# Side-chain substitutions in a minibinder against QueE

The target was 7-carboxy-7-deazaguanine synthase (QueE) from Hyperthermus butylicus. The site combined short helical stretches with several loops, presenting leucine side chains, exposed backbone and charges of both signs.

Target sequence: MSRSARRKTSALNTVLRVVEVFASIQGEGPFTGTYSVFVRLAGCNLRCPFCDTRYAWSLEAGKPLGVEELVEEIARYEPSLVVITGGEPLLQRHPLNSLVEGLESLGLRVQLETNGILPAPARDEQLWRVYHVVSPKDVPVRVPGAKLHPSWVDYARATGRAWFKFLVANEQHVREVAEYVAKLGIPRSRVYIMPLTPEKLDMKELLELHSRIASLAVKWRLNFSPRLHLLVQLP

The starting binder had 82 residues and faced the site with its first and third helices.

Starting sequence: SPEDVIREIDETLRKVWELIAKALEAERRGNLEEAERYQREALELMRKAAELARRIGHEELEREIRNYIEVIEYLIEIIRKG

All structures and binding effects described here were computed, and none was measured. Each mutant was built on and compared with the parent, meaning the best design up to that point.

## Position 10 on helix 1 and position 74 on helix 3

The first mutant, D10S, replaced binder Asp10, which hydrogen-bonded to the backbone of target Gly145. The substitution was predicted to destabilize binding, and the starting design remained the parent. The mutant could not be placed reliably on the target, so its contacts were unknown. Serine may have been too short to make the same bond, and it also lacked the negative charge.

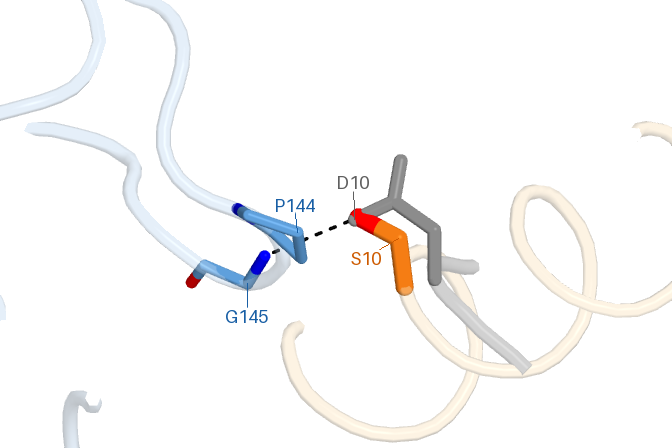
D10S beside target Pro144 and Gly145, with the old side chain in gray, the new one in orange and target residues in blue. The close-ups each come from a single predicted structure, whose polar contacts are dashed; the discussion ignores those that don't recur across predictions.

On helix 3, Y74H changed binder Tyr74, whose ring rested against target Arg17 and Leu59. Swapping in histidine was expected to leave a weaker binder, so it was not kept. Again no dependable bound arrangement emerged. The smaller ring perhaps gave up packing without supplying a strong interaction in return.

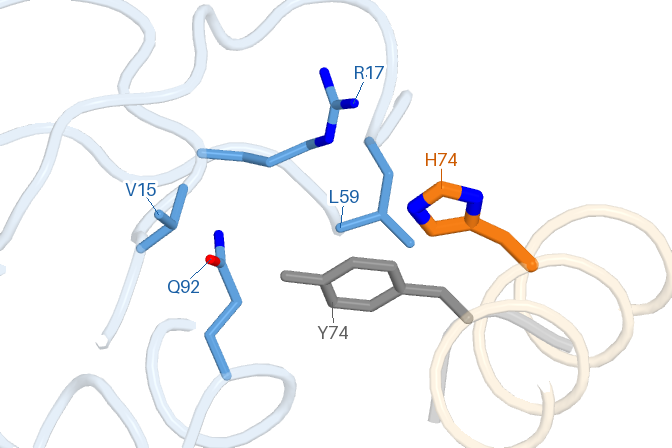
Y74H with target Val15, Arg17, Leu59 and Gln92.

Y74R replaced the same tyrosine, again removing the ring that lay against target Arg17 and Leu59. Versus the parent, this mutant was predicted to be the far stronger binder, and it became the new parent. Binder Arg74 still touched target Leu59 and formed a salt bridge with target Glu60. Elsewhere, binder Trp17 gained a hydrogen bond to the backbone of target Asn45, while binder Val71 lost its packing against target Leu59 and Leu91. Arginine probably suited this spot because its long stem could lie along the leucine while its charged tip met the glutamate.

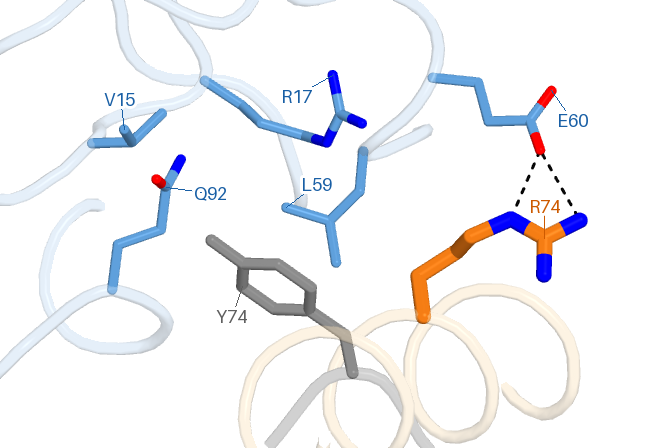
Y74R with target Val15, Arg17, Leu59, Glu60 and Gln92.

D10L put a hydrophobic side chain in place of binder Asp10, the hydrogen-bonding partner of target Gly145. It greatly weakened predicted binding and was dropped. Leu10 made no consistent contact with the target, and the binder sat in a different pose. Together with the serine result, this suggested that the position needed aspartate's particular reach and polarity.

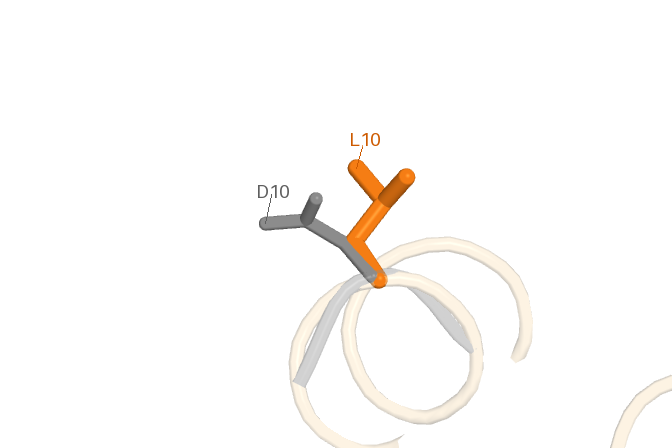
D10L with the parent laid onto the mutant's pose, where no target residue is near enough to be drawn.

## The middle of helix 1 and the aromatic contacts

I20A trimmed binder Ile20, which only grazed target Leu91 and Leu118. The computed verdict was strongly destabilizing for binding, and the parent stayed. No trustworthy pose was found for the mutant. Such light contacts did not explain so large a loss, although the isoleucine may have braced neighboring binder side chains.

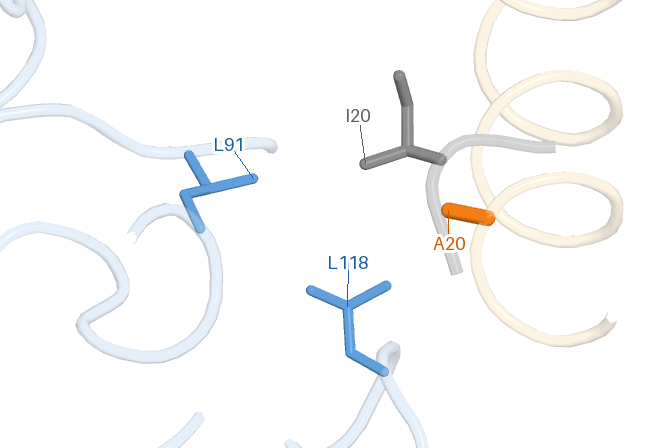
I20A with target Leu91 and Leu118.

R14E+I20V shortened that same isoleucine by one carbon and reversed the charge of binder Arg14, which lay against target Gly145 and near the likewise positive target Arg142. Swapping in the pair gave a stronger binder in the prediction, and both substitutions joined Y74R in the parent. Binder Glu14 formed a salt bridge with target Arg142 and touched target Gly145 and Lys147. Val20 still brushed the two leucines, and binder Leu24 gained contact with target Leu91. Turning repulsion into attraction was a plausible reason for the gain, but neither substitution was tested alone.

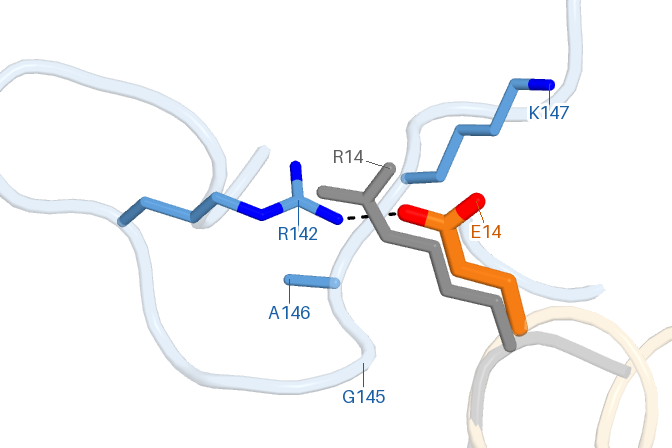
R14E with target Arg142, Gly145, Ala146 and Lys147.

Y68W enlarged binder Tyr68 on helix 3, which lay across target Asn45, Leu46 and Arg47 and hydrogen-bonded to the Arg47 backbone. Compared with the parent, the mutant was modelled as a much weaker binder and was set aside. Trp68 bonded to the Asn45 backbone instead and no longer touched Arg47. New contacts appeared elsewhere, but binder Asp10 lost its bond to target Gly145, and binder Glu14 traded its salt bridge with target Arg142 for one with Lys147. The larger ring probably shifted the binder enough to disturb helix 1 as well.

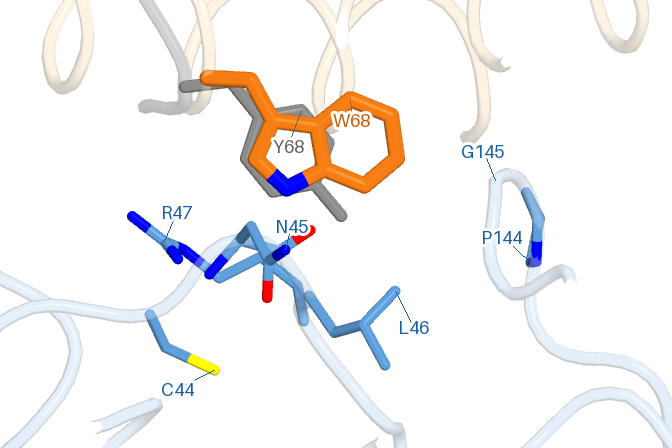
Y68W with target Cys44, Asn45, Leu46, Arg47, Pro144 and Gly145.

W17R replaced binder Trp17, which packed against target Asn45 and Ile117 and hydrogen-bonded to the Asn45 backbone. It sharply reduced predicted binding and was not carried forward. The mutant's position on the target was uncertain. Arginine can donate hydrogen bonds too, but a flexible, charged chain was probably a poor stand-in for the broad, rigid indole ring.

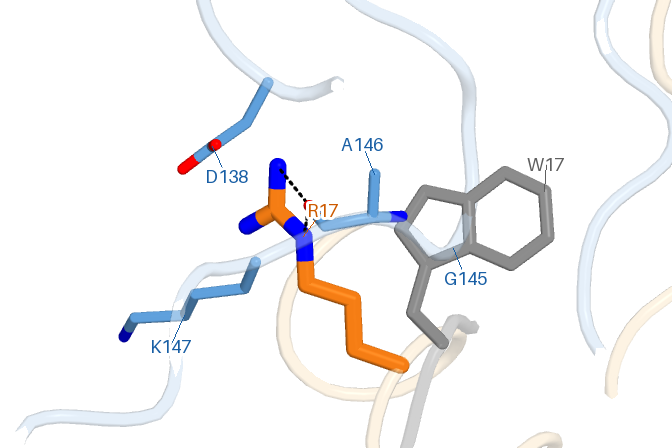
W17R with the parent laid onto the mutant's pose, showing target Asp138, Gly145, Ala146 and Lys147.

## Around target Arg142, Leu59 and Arg47

L13R+R74H altered both helices. Binder Leu13 had packed against target Pro144 and Gly145, while binder Arg74 had touched target Leu59 and paired with Glu60. The combination was predicted to be destabilizing for binding, leaving the parent unchanged. Arg13 hydrogen-bonded to the Pro144 backbone, and His74 made a hydrogen bond to Glu60 in place of the salt bridge. Despite some gains elsewhere, binder Asp10 and Glu14 both lost salt bridges with target Arg142, and Asp10 lost its backbone bond too. Poorer charge pairing on either helix could have been responsible.

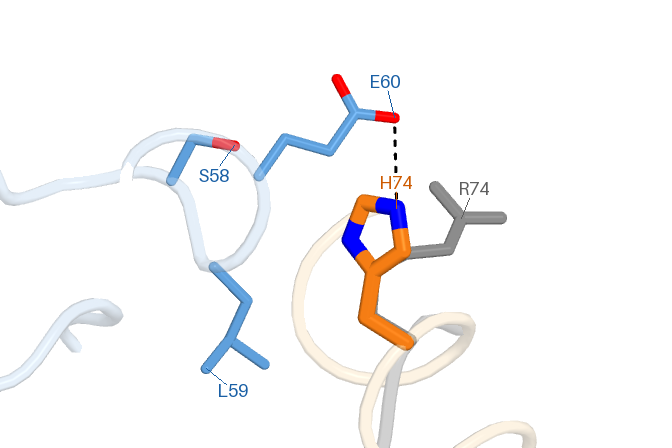
R74H with target Ser58, Leu59 and Glu60.

E14N+V71L removed the charge of binder Glu14, a partner of target Arg142, and enlarged binder Val71, which only skimmed nearby target residues, including Leu59 and Leu91. With both swapped in, the binder was expected to bind about equally well, so the parent was retained. Asn14 gave up the salt bridge but hydrogen-bonded to the backbone of target Lys147, while Leu71 reached both leucines. Gains and losses may have cancelled, or each substitution may have mattered little.

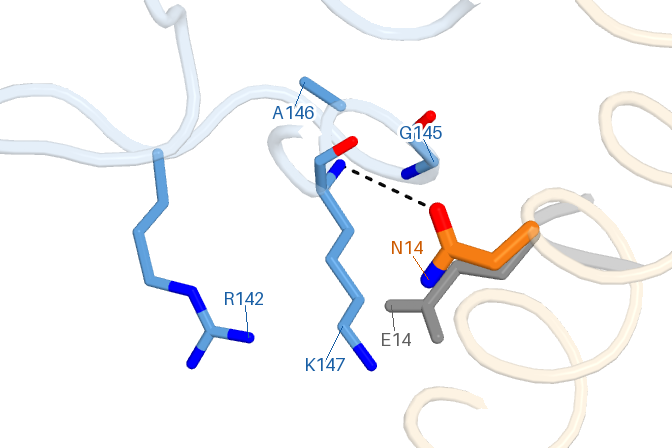
E14N with target Arg142, Gly145, Ala146 and Lys147.

N67E+V71L combined the same replacement of the loosely packed Val71 with a change at binder Asn67, which hydrogen-bonded to target Arg47. Against the parent, this mutant was predicted to be a slightly stronger binder, and it became the parent. Glu67 formed a salt bridge with Arg47, and Leu71 again packed against target Leu59 and Leu91, although binder Leu75 lost contact with Leu59. Either the charge pair or the fuller packing could have supplied the small gain.

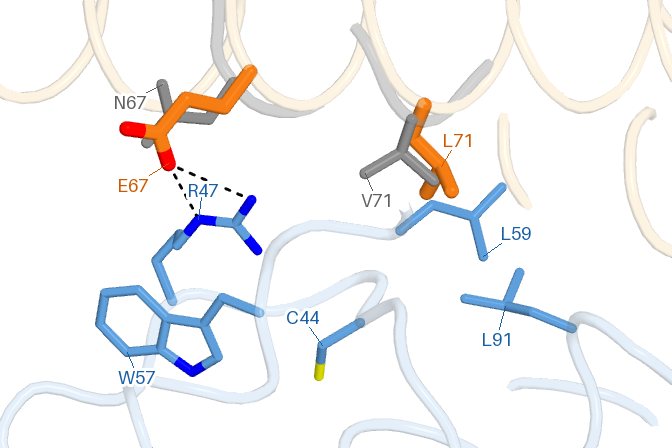
N67E+V71L with target Cys44, Arg47, Trp57, Leu59 and Leu91.

## Binder positions 14, 21 and 64

E14W+A21I added bulk at two places on helix 1. Binder Glu14 had paired with target Arg142, and binder Ala21 had sat against target Pro119. The pair greatly weakened computed binding and was discarded. Trp14 touched only target Lys147, while Ile21 contacted target Leu118 and Pro119. Binder Asp10 lost its salt bridge, Trp17 its backbone hydrogen bond and Leu24 its contact with target Leu91. Lost charge pairing and crowding were both plausible causes, which this mutant could not separate.

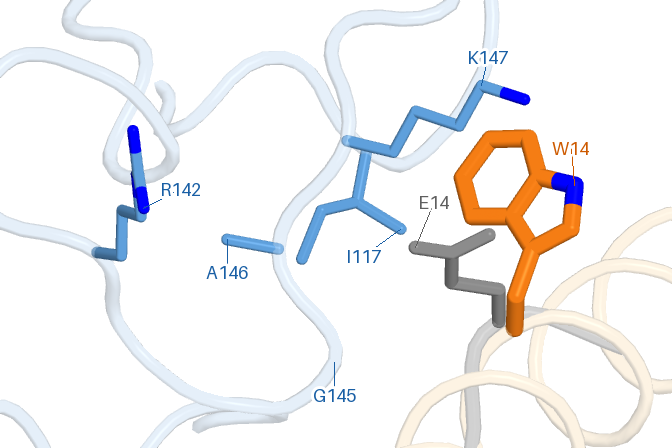
E14W with target Ile117, Arg142, Gly145, Ala146 and Lys147.

E64Q neutralized binder Glu64, which leaned on target Arg47. The predicted effect on binding was about neutral, and the parent kept its glutamate. Gln64 made the same contact, suggesting that charge mattered little at this position.

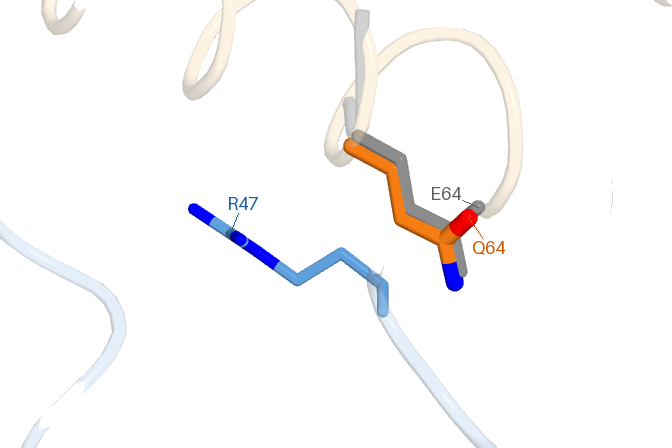
E64Q with target Arg47.

A21V changed only binder Ala21, the small residue against target Pro119. Swapping in valine was predicted to leave a far weaker binder, so alanine stayed. Val21 touched target Leu118 as well as Pro119. Binder Leu24 again lost contact with target Leu91, and binder Arg28 came near the like charge of target Arg7, although binder Glu18 gained a salt bridge with target Lys147. A branched side chain probably nudged helix 1 out of its close fit, as isoleucine may also have done.

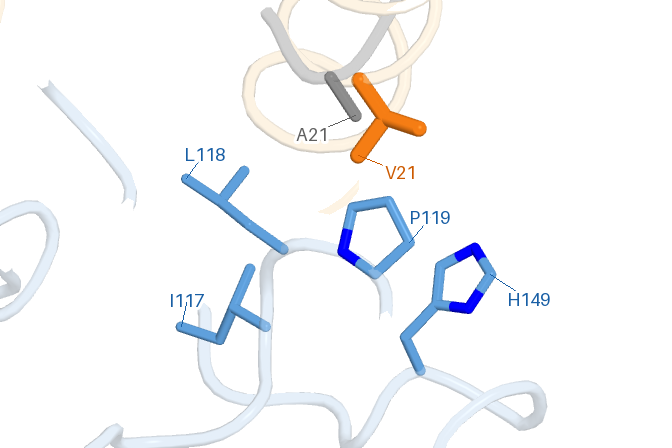
A21V with target Ile117, Leu118, Pro119 and His149.

## The whole interface

The best design was the parent established by N67E+V71L. It carried R14E+I20V+N67E+V71L+Y74R and was predicted to bind far better than the starting design.

Final sequence: SPEDVIREIDETLEKVWELVAKALEAERRGNLEEAERYQREALELMRKAAELARRIGHEELEREIREYIELIERLIEIIRKG

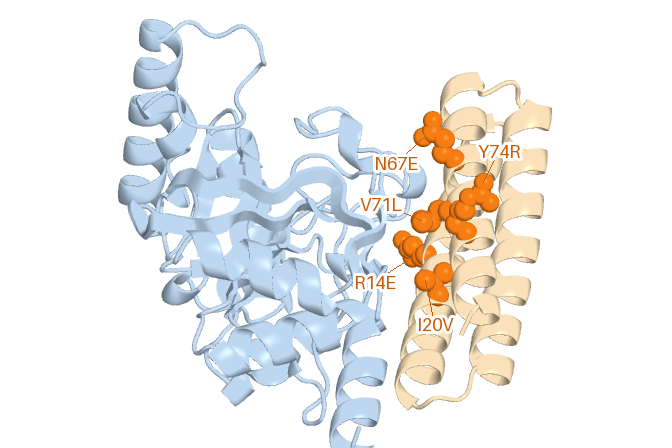
The final complex, with the target in pale blue, the binder in pale orange and side chains that differ from the start as orange spheres.

On binder helix 1, the predictions favored aspartate at position 10 for target Gly145 and Arg142, tryptophan at 17 against target Asn45 and Ile117, and a small alanine at 21 against target Pro119. Position 20 accepted isoleucine or valine despite scant contact. Glutamate at 14 complemented target Arg142, though asparagine was tolerated alongside V71L. Binder Leu13 and Leu24 supplied further packing, but their individual contributions were untested.

On helix 3, they favored tyrosine at 68 along the target loop from Asn45 to Arg47, and arginine at 74 beside target Leu59 and Glu60. Glutamate at 67, facing target Arg47, and leucine at 71, against target Leu59 and Leu91, together helped slightly. Position 64 took glutamate or glutamine.

The predictions disfavored serine or leucine at 10, arginine at 17, alanine at 20, branched bulk at 21, tryptophan at 68 and histidine at 74. Overall, they favored a binder that matched the target's charges while preserving its backbone hydrogen bonds and the close fit of both helices.